The target is the large ribosomal subunit protein bL21 from Leptospirillum ferrooxidans, or possibly one domain of it. Its binding site spans strands and loops, mixing nonpolar side chains with charged and polar ones.

Target sequence: MAGFAVVRTGGKMYRVTPGQILVVEKIEGEGEVLLQEVLMVSDETGTVFAQGEKSIGVSVRAKILSQERDQKIIVFKKKKRKNYRRKQGHRQSVSRIRIEEIIRGA

The starting design is a helical minibinder of 87 residues: SKKEKMLSLIDKFIDFVEKNVRSKRRVRYFVSIAEDVKRYIEEDDEDAELFFLVAFKQFLSPIKKGGVDYTPRAKELIKIYYEIMSQ

Structure prediction before any mutation:
Amino acid sequence: MAGFAVVRTGGKMYRVTPGQILVVEKIEGEGEVLLQEVLMVSDETGTVFAQGEKSIGVSVRAKILSQERDQKIIVFKKKKRKNYRRKQGHRQSVSRIRIEEIIRGA
Amino acid sequence: SKKEKMLSLIDKFIDFVEKNVRSKRRVRYFVSIAEDVKRYIEEDDEDAELFFLVAFKQFLSPIKKGGVDYTPRAKELIKIYYEIMSQ
Repeated sequence: MAGFAVVRTGGKMYRVTPGQILVVEKIEGEGEVLLQEVLMVSDETGTVFAQGEKSIGVSVRAKILSQERDQKIIVFKKKKRKNYRRKQGHRQSVSRIRIEEIIRGA
Repeated sequence: SKKEKMLSLIDKFIDFVEKNVRSKRRVRYFVSIAEDVKRYIEEDDEDAELFFLVAFKQFLSPIKKGGVDYTPRAKELIKIYYEIMSQ
């Protein structure tokens, strides 16, 4: 039951666990969303990786909490050596979501 | 350093895919994943090694499918991968 998955949405990868709240590239819509591009799932029974473009029969159910605009401050680049790329600050549309369940298929 | 070795392997992976995978759609897909992982490594993302592993696993699967097994051609990449991950 407890475990994590790696999902890809909006061209970005995220490590997610049930109950987690995270900010991702904007996902259109309201309410619940199903993240279907799952690249890996791991739990106490083992680890499964996607093979090529094929789904591994796992999806992640999440709830969109809000549609937001990201801050133009690029905090995630602090360890990339500050080379004055900051003047290109650009707000991105993002969605705040809560991970509800990692659904293993049958 | 480990970071530099991971970045070098990603570049070799992209080159290998572009030279050995005939489907432009599949090349675009896997190169896109590799470029994402490269950014995570460059930014020192705490999950960069996890995403590196995930991308590498996806890379090997397409090589075996489609009736052509590129594993012999990928042997150097596999060796480098395991050397990096054993550190």

The structures and effects on binding described here are a prediction model's presumably reasonable guesses, and none has been measured. Each candidate carries one substitution and is compared with the template, meaning the best design so far.

Q: What happens on changing serine 61 to leucine, in the binder's third helix?

A: Predicted binding stays about the same. Ser61 rests against Gln51 in a target loop, whereas the larger, nonpolar leucine finds no lasting partner. That contact seems to count for little, and the starting design remains the template.

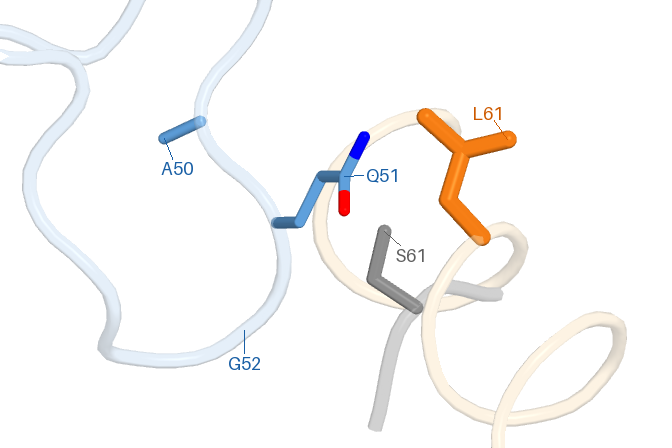
Serine 61 to leucine, with the old side chain in gray, the new one in orange, and target residues Ala50, Gln51 and Gly52 in blue. Here and below, any dashes link polar atoms that lie close in one sampled model; the text counts only contacts that most of the models share.

Q: What about isoleucine 33 to leucine, in the second helix?

A: This is predicted to leave binding essentially unchanged. Ile33 lies against the target's Arg8, and leucine, equally large and nonpolar, keeps that contact while also reaching Met13. The binder's Pro62 loses touch with the target's Gly52. The template keeps isoleucine.

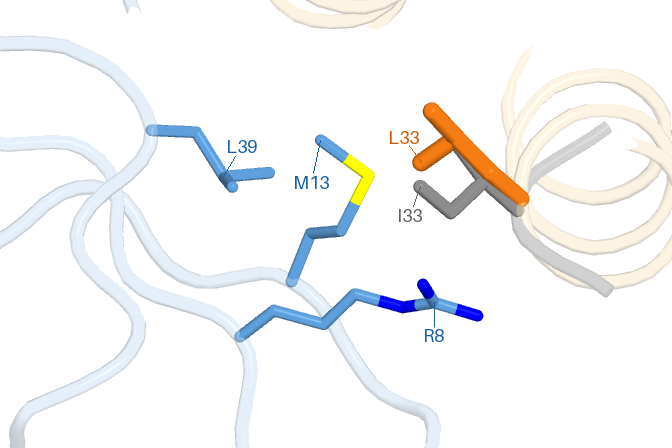
Isoleucine 33 to leucine, with target residues Arg8, Met13 and Leu39.

Q: How does the design respond to aspartate 36 to lysine, a charge reversal in the same helix?

A: Little change in binding is expected, and the template stands. Asp36 forms a salt bridge with the target's Arg8, while lysine only grazes Gly11. The binder's Pro62 again parts from the target's Gly52. The salt bridge appears dispensable, perhaps because water competes for these charged groups.

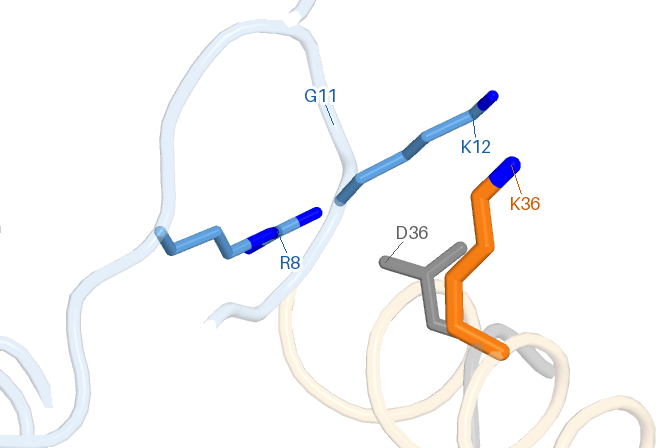
Aspartate 36 to lysine, with target residues Arg8, Gly11 and Lys12.

Q: What follows from phenylalanine 51 to arginine, in the third helix?

A: The substitution is predicted to diminish binding greatly and is discarded. Phe51 sits against Val6, Met13 and Tyr14 on the target's strands. With arginine, the binder cannot be placed reliably, so its new contacts are unknown. A likely explanation is that this largely nonpolar patch suits an aromatic ring but offers little compensation for burying a charge.

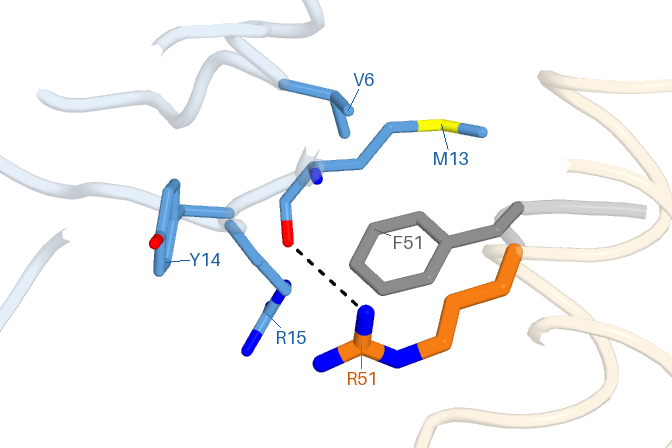
Phenylalanine 51 to arginine, with target residues Val6, Met13, Tyr14 and Arg15.

Q: What is the effect of arginine 39 to glutamate, in the second helix?

A: Modelled binding holds roughly steady. Arg39 only brushes the target's Gly11, and glutamate has no consistent contact, as might be expected at the rim of an interface. The binder's Arg26 gains a salt bridge to the target's Glu53, while its Pro62 leaves the target's Gly52. The candidate is not carried forward.

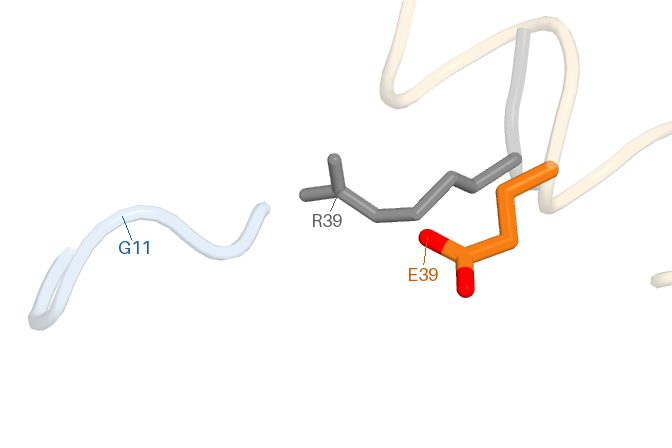
Arginine 39 to glutamate, with target residue Gly11.

Q: How does leucine 50 to glutamate, in the third helix, fare?

A: It is predicted to diminish binding, so leucine stays. Leu50 nestles among the target's Phe4, Val6, Arg15 and Met40. Glutamate still meets Phe4 and forms a salt bridge with Arg15, but gives up Val6 and Met40. The new charge pair apparently cannot repay the lost nonpolar packing.

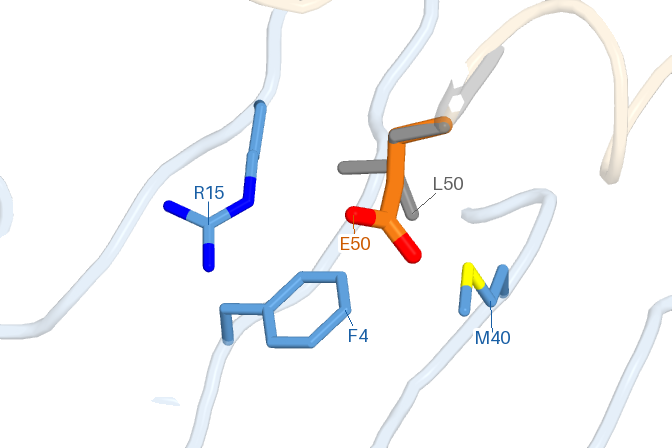
Leucine 50 to glutamate, with the old binder laid onto the new pose beside target residues Phe4, Arg15 and Met40.

Q: And valine 54 to threonine, a turn further along that helix?

A: Binding is predicted to be much as before, and the template is unchanged. Val54 touches the target's Val6, Leu39, Met40 and Phe49, and threonine trades Val6 for Met13 while holding the rest. Elsewhere, binder Arg26 gains a salt bridge to target Glu53, and binder Leu50 and Pro62 lose target Met40 and Gly52, respectively. Threonine's valine-like shape probably lets it fit despite its hydroxyl group.

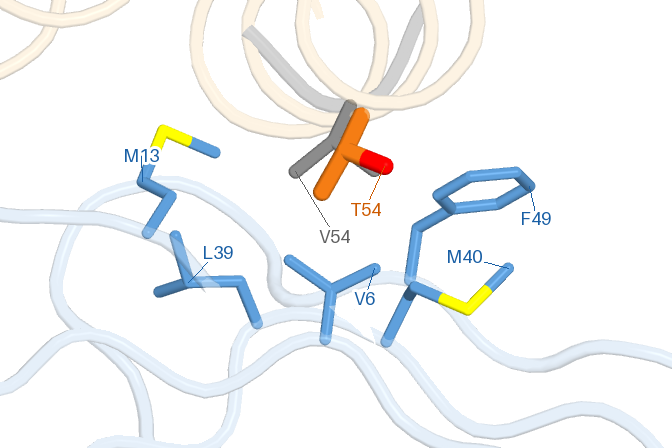
Valine 54 to threonine, with target residues Val6, Met13, Leu39, Met40 and Phe49.

Q: What does tyrosine 29 to glutamate do in the second helix?

A: It makes little difference to predicted binding and is not kept. Tyr29 hydrogen bonds to the target's Glu37 and leans on Glu53, whereas glutamate merely skims Gly52. The binder's Phe30, Val54 and Gln58 also lose their respective contacts with the target's Gly52, Phe49 and Ala50. The contacts do not explain why these losses cost so little.

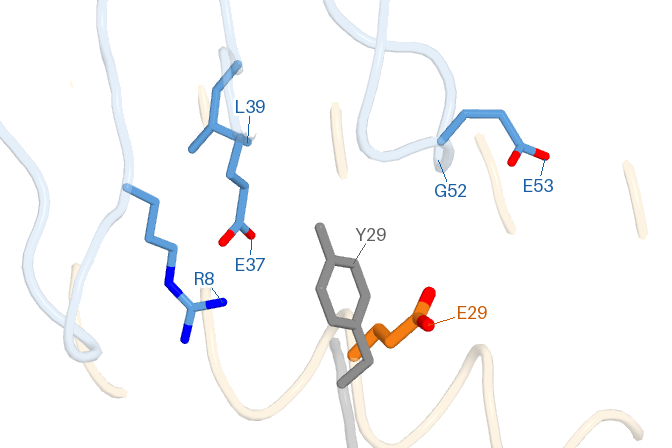
Tyrosine 29 to glutamate, with target residues Arg8, Glu37, Leu39, Gly52 and Glu53.

Q: What about serine 32 to glutamine, also in the second helix?

A: The candidate is expected to bind about as well as the template, which stays. Ser32 hydrogen bonds to the target's Arg8, which the longer glutamine hardly contacts, and binder Pro62 slips away from target Gly52. As at binder position 36, a polar link to the target's Arg8 seems individually expendable.

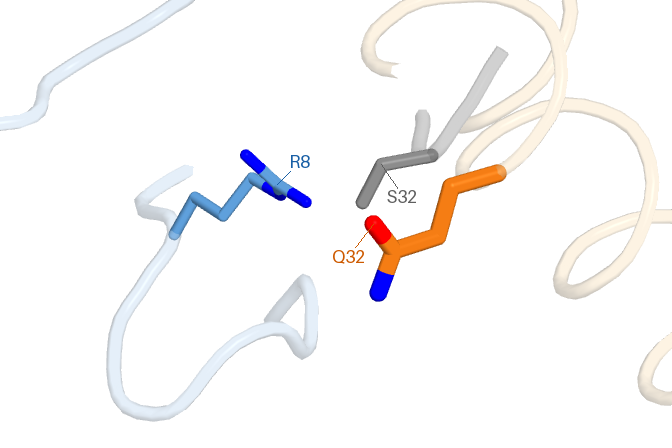
Serine 32 to glutamine, with target residue Arg8.

Q: What comes of valine 54 to proline, in the third helix?

A: Proline is predicted to diminish binding, and valine is retained. The new residue holds the target's Leu39 and Met40 but loses Val6 and Phe49. In the binder's second helix, Tyr29 and Ser32 lose their hydrogen bonds to target Glu37 and Arg8, and Phe30 leaves target Gly52. Unlike valine and threonine, proline cannot donate a backbone hydrogen bond, so it may distort the helix and shift the wider interface.

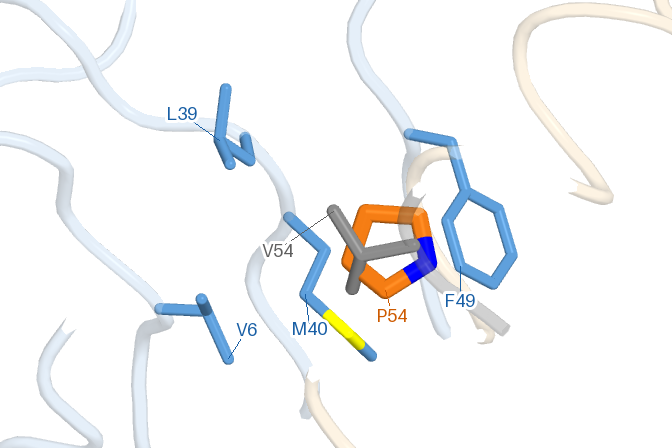
Valine 54 to proline, with target residues Val6, Leu39, Met40 and Phe49.

Q: How does lysine 57 to histidine, in the third helix, turn out?

A: It is predicted to boost binding greatly, and this candidate becomes the template. Both side chains lie against the target's Phe49. Nearby, the binder's Gln58 exchanges packing against the target's Ala50 for a hydrogen bond to its backbone, while binder Pro62 loses target Gly52. Histidine's ring may fit the aromatic Phe49 better than a flexible lysine does, and the new hydrogen bond may help, although neither explanation is certain.

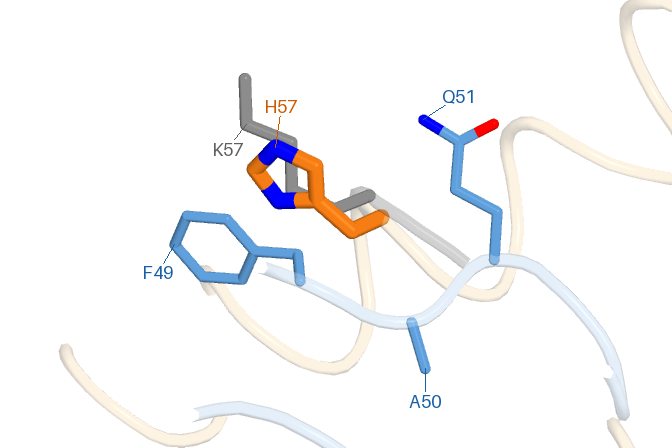
Lysine 57 to histidine, with target residues Phe49, Ala50 and Gln51.

Q: With His57 in place, what is the effect of leucine 53 to lysine, a turn earlier in the helix?

A: The substitution is predicted to boost binding and joins His57 in the template. Lysine contacts the target's Phe49 as leucine does, and binder Val54 loses target Val6, so the contacts offer no clear reason for the gain. Possibly lysine's long hydrocarbon stem covers the ring while its charged tip stays in water.

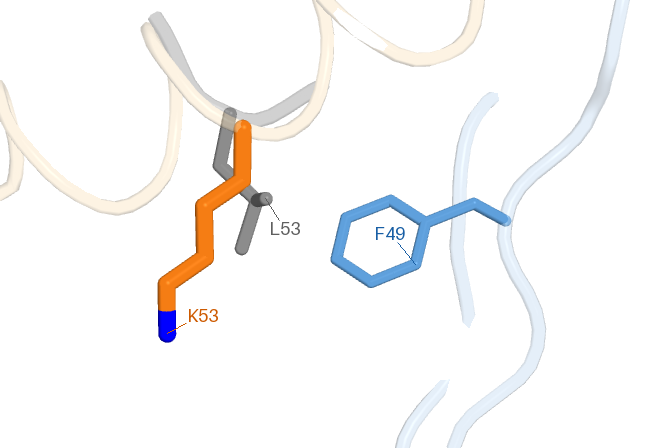
Leucine 53 to lysine, with target residue Phe49.

Q: What happens with isoleucine 33 to serine, back in the second helix?

A: Serine is predicted to diminish binding sharply, so isoleucine stays. In the current template, Ile33 fits against the target's Arg8, Met13 and Leu39, but serine makes only glancing contact with Arg8 and Met13. Binder Gln58 trades its hydrogen bonds to target Ala50 and Gly52 for a backbone-to-backbone one with Gly52. The binder's Phe30 replaces its Tyr29 against that glycine, and binder Val54 regains target Val6. Since leucine is tolerated in the earlier template, position 33 probably needs nonpolar bulk more than one exact shape.

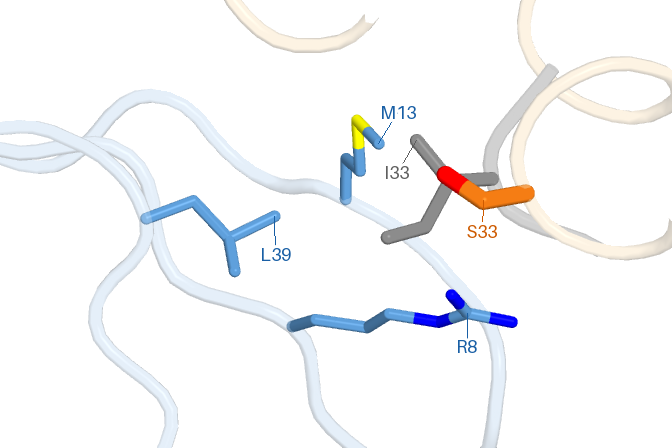
Isoleucine 33 to serine, with target residues Arg8, Met13 and Leu39.

Q: And tyrosine 40 to lysine, further along the second helix?

A: Computed binding hardly moves, and the template keeps tyrosine. Both residues rest against the target's Met13 and hydrogen bond to its backbone, suggesting that the ring is not essential. Binder Tyr29 shifts from target Gly52 to Arg8. The binder's Phe30 and Val54 pick up target Gly52 and Val6, while its Ile33 and Ser61 release target Leu39 and Gln51.

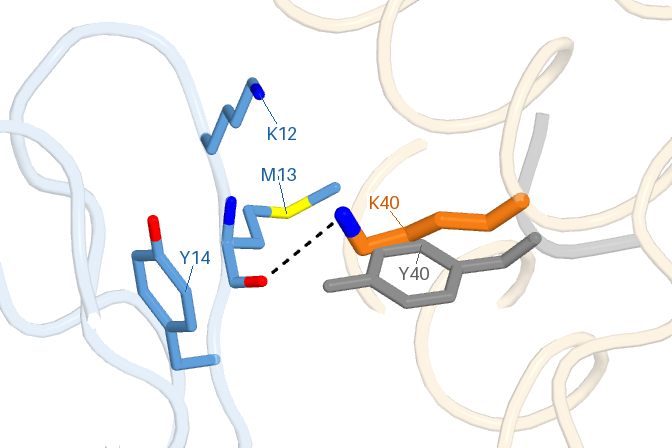
Tyrosine 40 to lysine, with target residues Lys12, Met13 and Tyr14.

Q: What does serine 61 to asparagine do in the third helix?

A: It is predicted to leave binding about level and is not adopted. Where serine simply touches the target's Gln51, asparagine also hydrogen bonds to that residue's backbone and reaches Gly52. The binder's Gln58 gains contact with target Gln51 too. A richer set of contacts need not mean stronger predicted binding.

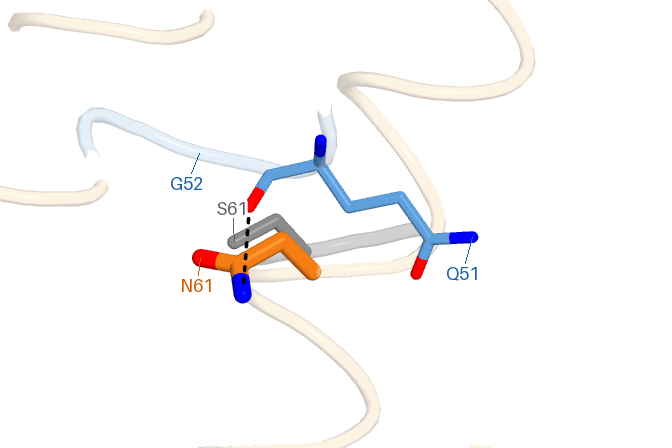
Serine 61 to asparagine, with target residues Gln51 and Gly52.

Q: How does the design respond to lysine 53 to valine, in the same helix?

A: Valine is predicted to diminish binding, so Lys53 remains. Either residue contacts the target's Phe49. Elsewhere, binder Val54 gains target Val6 and Met13, binder Ile33 loses target Leu39, and the binder's Phe30 takes over from its Tyr29 at target Gly52. These shifts give no clear cause. Short, branched valine may cover Phe49 less well than lysine, and it is generally less suited to a helix.

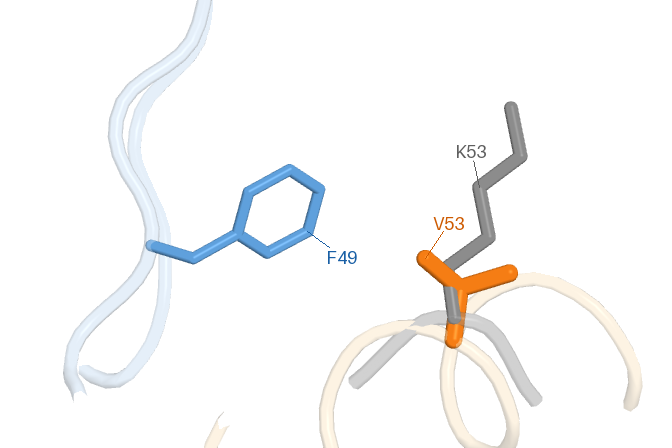
Lysine 53 to valine, with target residue Phe49.

Q: What about serine 61 to alanine, in the third helix?

A: No appreciable change in binding is predicted, and serine stays. Alanine touches the target's Gln51 just as serine does, which suggests that the hydroxyl group contributes little.

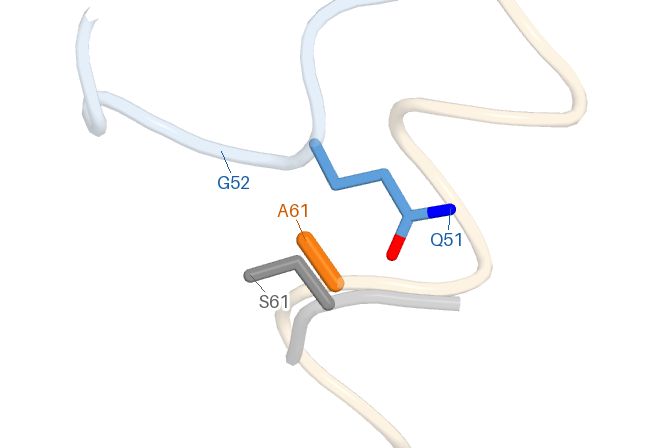
Serine 61 to alanine, with target residues Gln51 and Gly52.

Q: Which design comes out best overall?

A: It is the one combining lysine 57 to histidine with leucine 53 to lysine. Together they are predicted to boost binding greatly over the starting design, and the interface is modelled with confidence.

Final sequence: SKKEKMLSLIDKFIDFVEKNVRSKRRVRYFVSIAEDVKRYIEEDDEDAELFFKVAFHQFLSPIKKGGVDYTPRAKELIKIYYEIMSQ

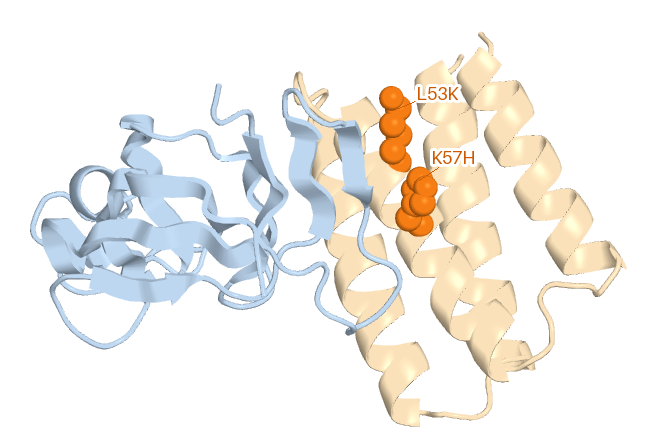
The whole final complex, with the target in pale blue, the binder in pale orange, and the side chains that differ from the start as orange spheres.

Q: What does this target want from a binder?

A: The predictions favor a nonpolar core laid across the target's strands, around Phe4, Val6, Met13, Leu39 and Met40. On the binder, that means phenylalanine at position 51, leucine at 50, a bulky aliphatic residue such as isoleucine or leucine at 33, and a compact valine or threonine at 54. Beside the target's Phe49, they favor histidine over lysine at binder position 57, and lysine over leucine or valine at 53. The binder's Gln58 hydrogen bonds to the target's backbone at Ala50 and Gly52, although no candidate tests it directly.

Binder positions 29, 32, 36, 39, 40 and 61 tolerate the single substitutions tried, even when a hydrogen bond or salt bridge comes or goes. What the predictions argue against is placing a charge at 50 or 51, shrinking 33 to a small polar residue, shortening 53 to valine, or interrupting the helix with proline at 54.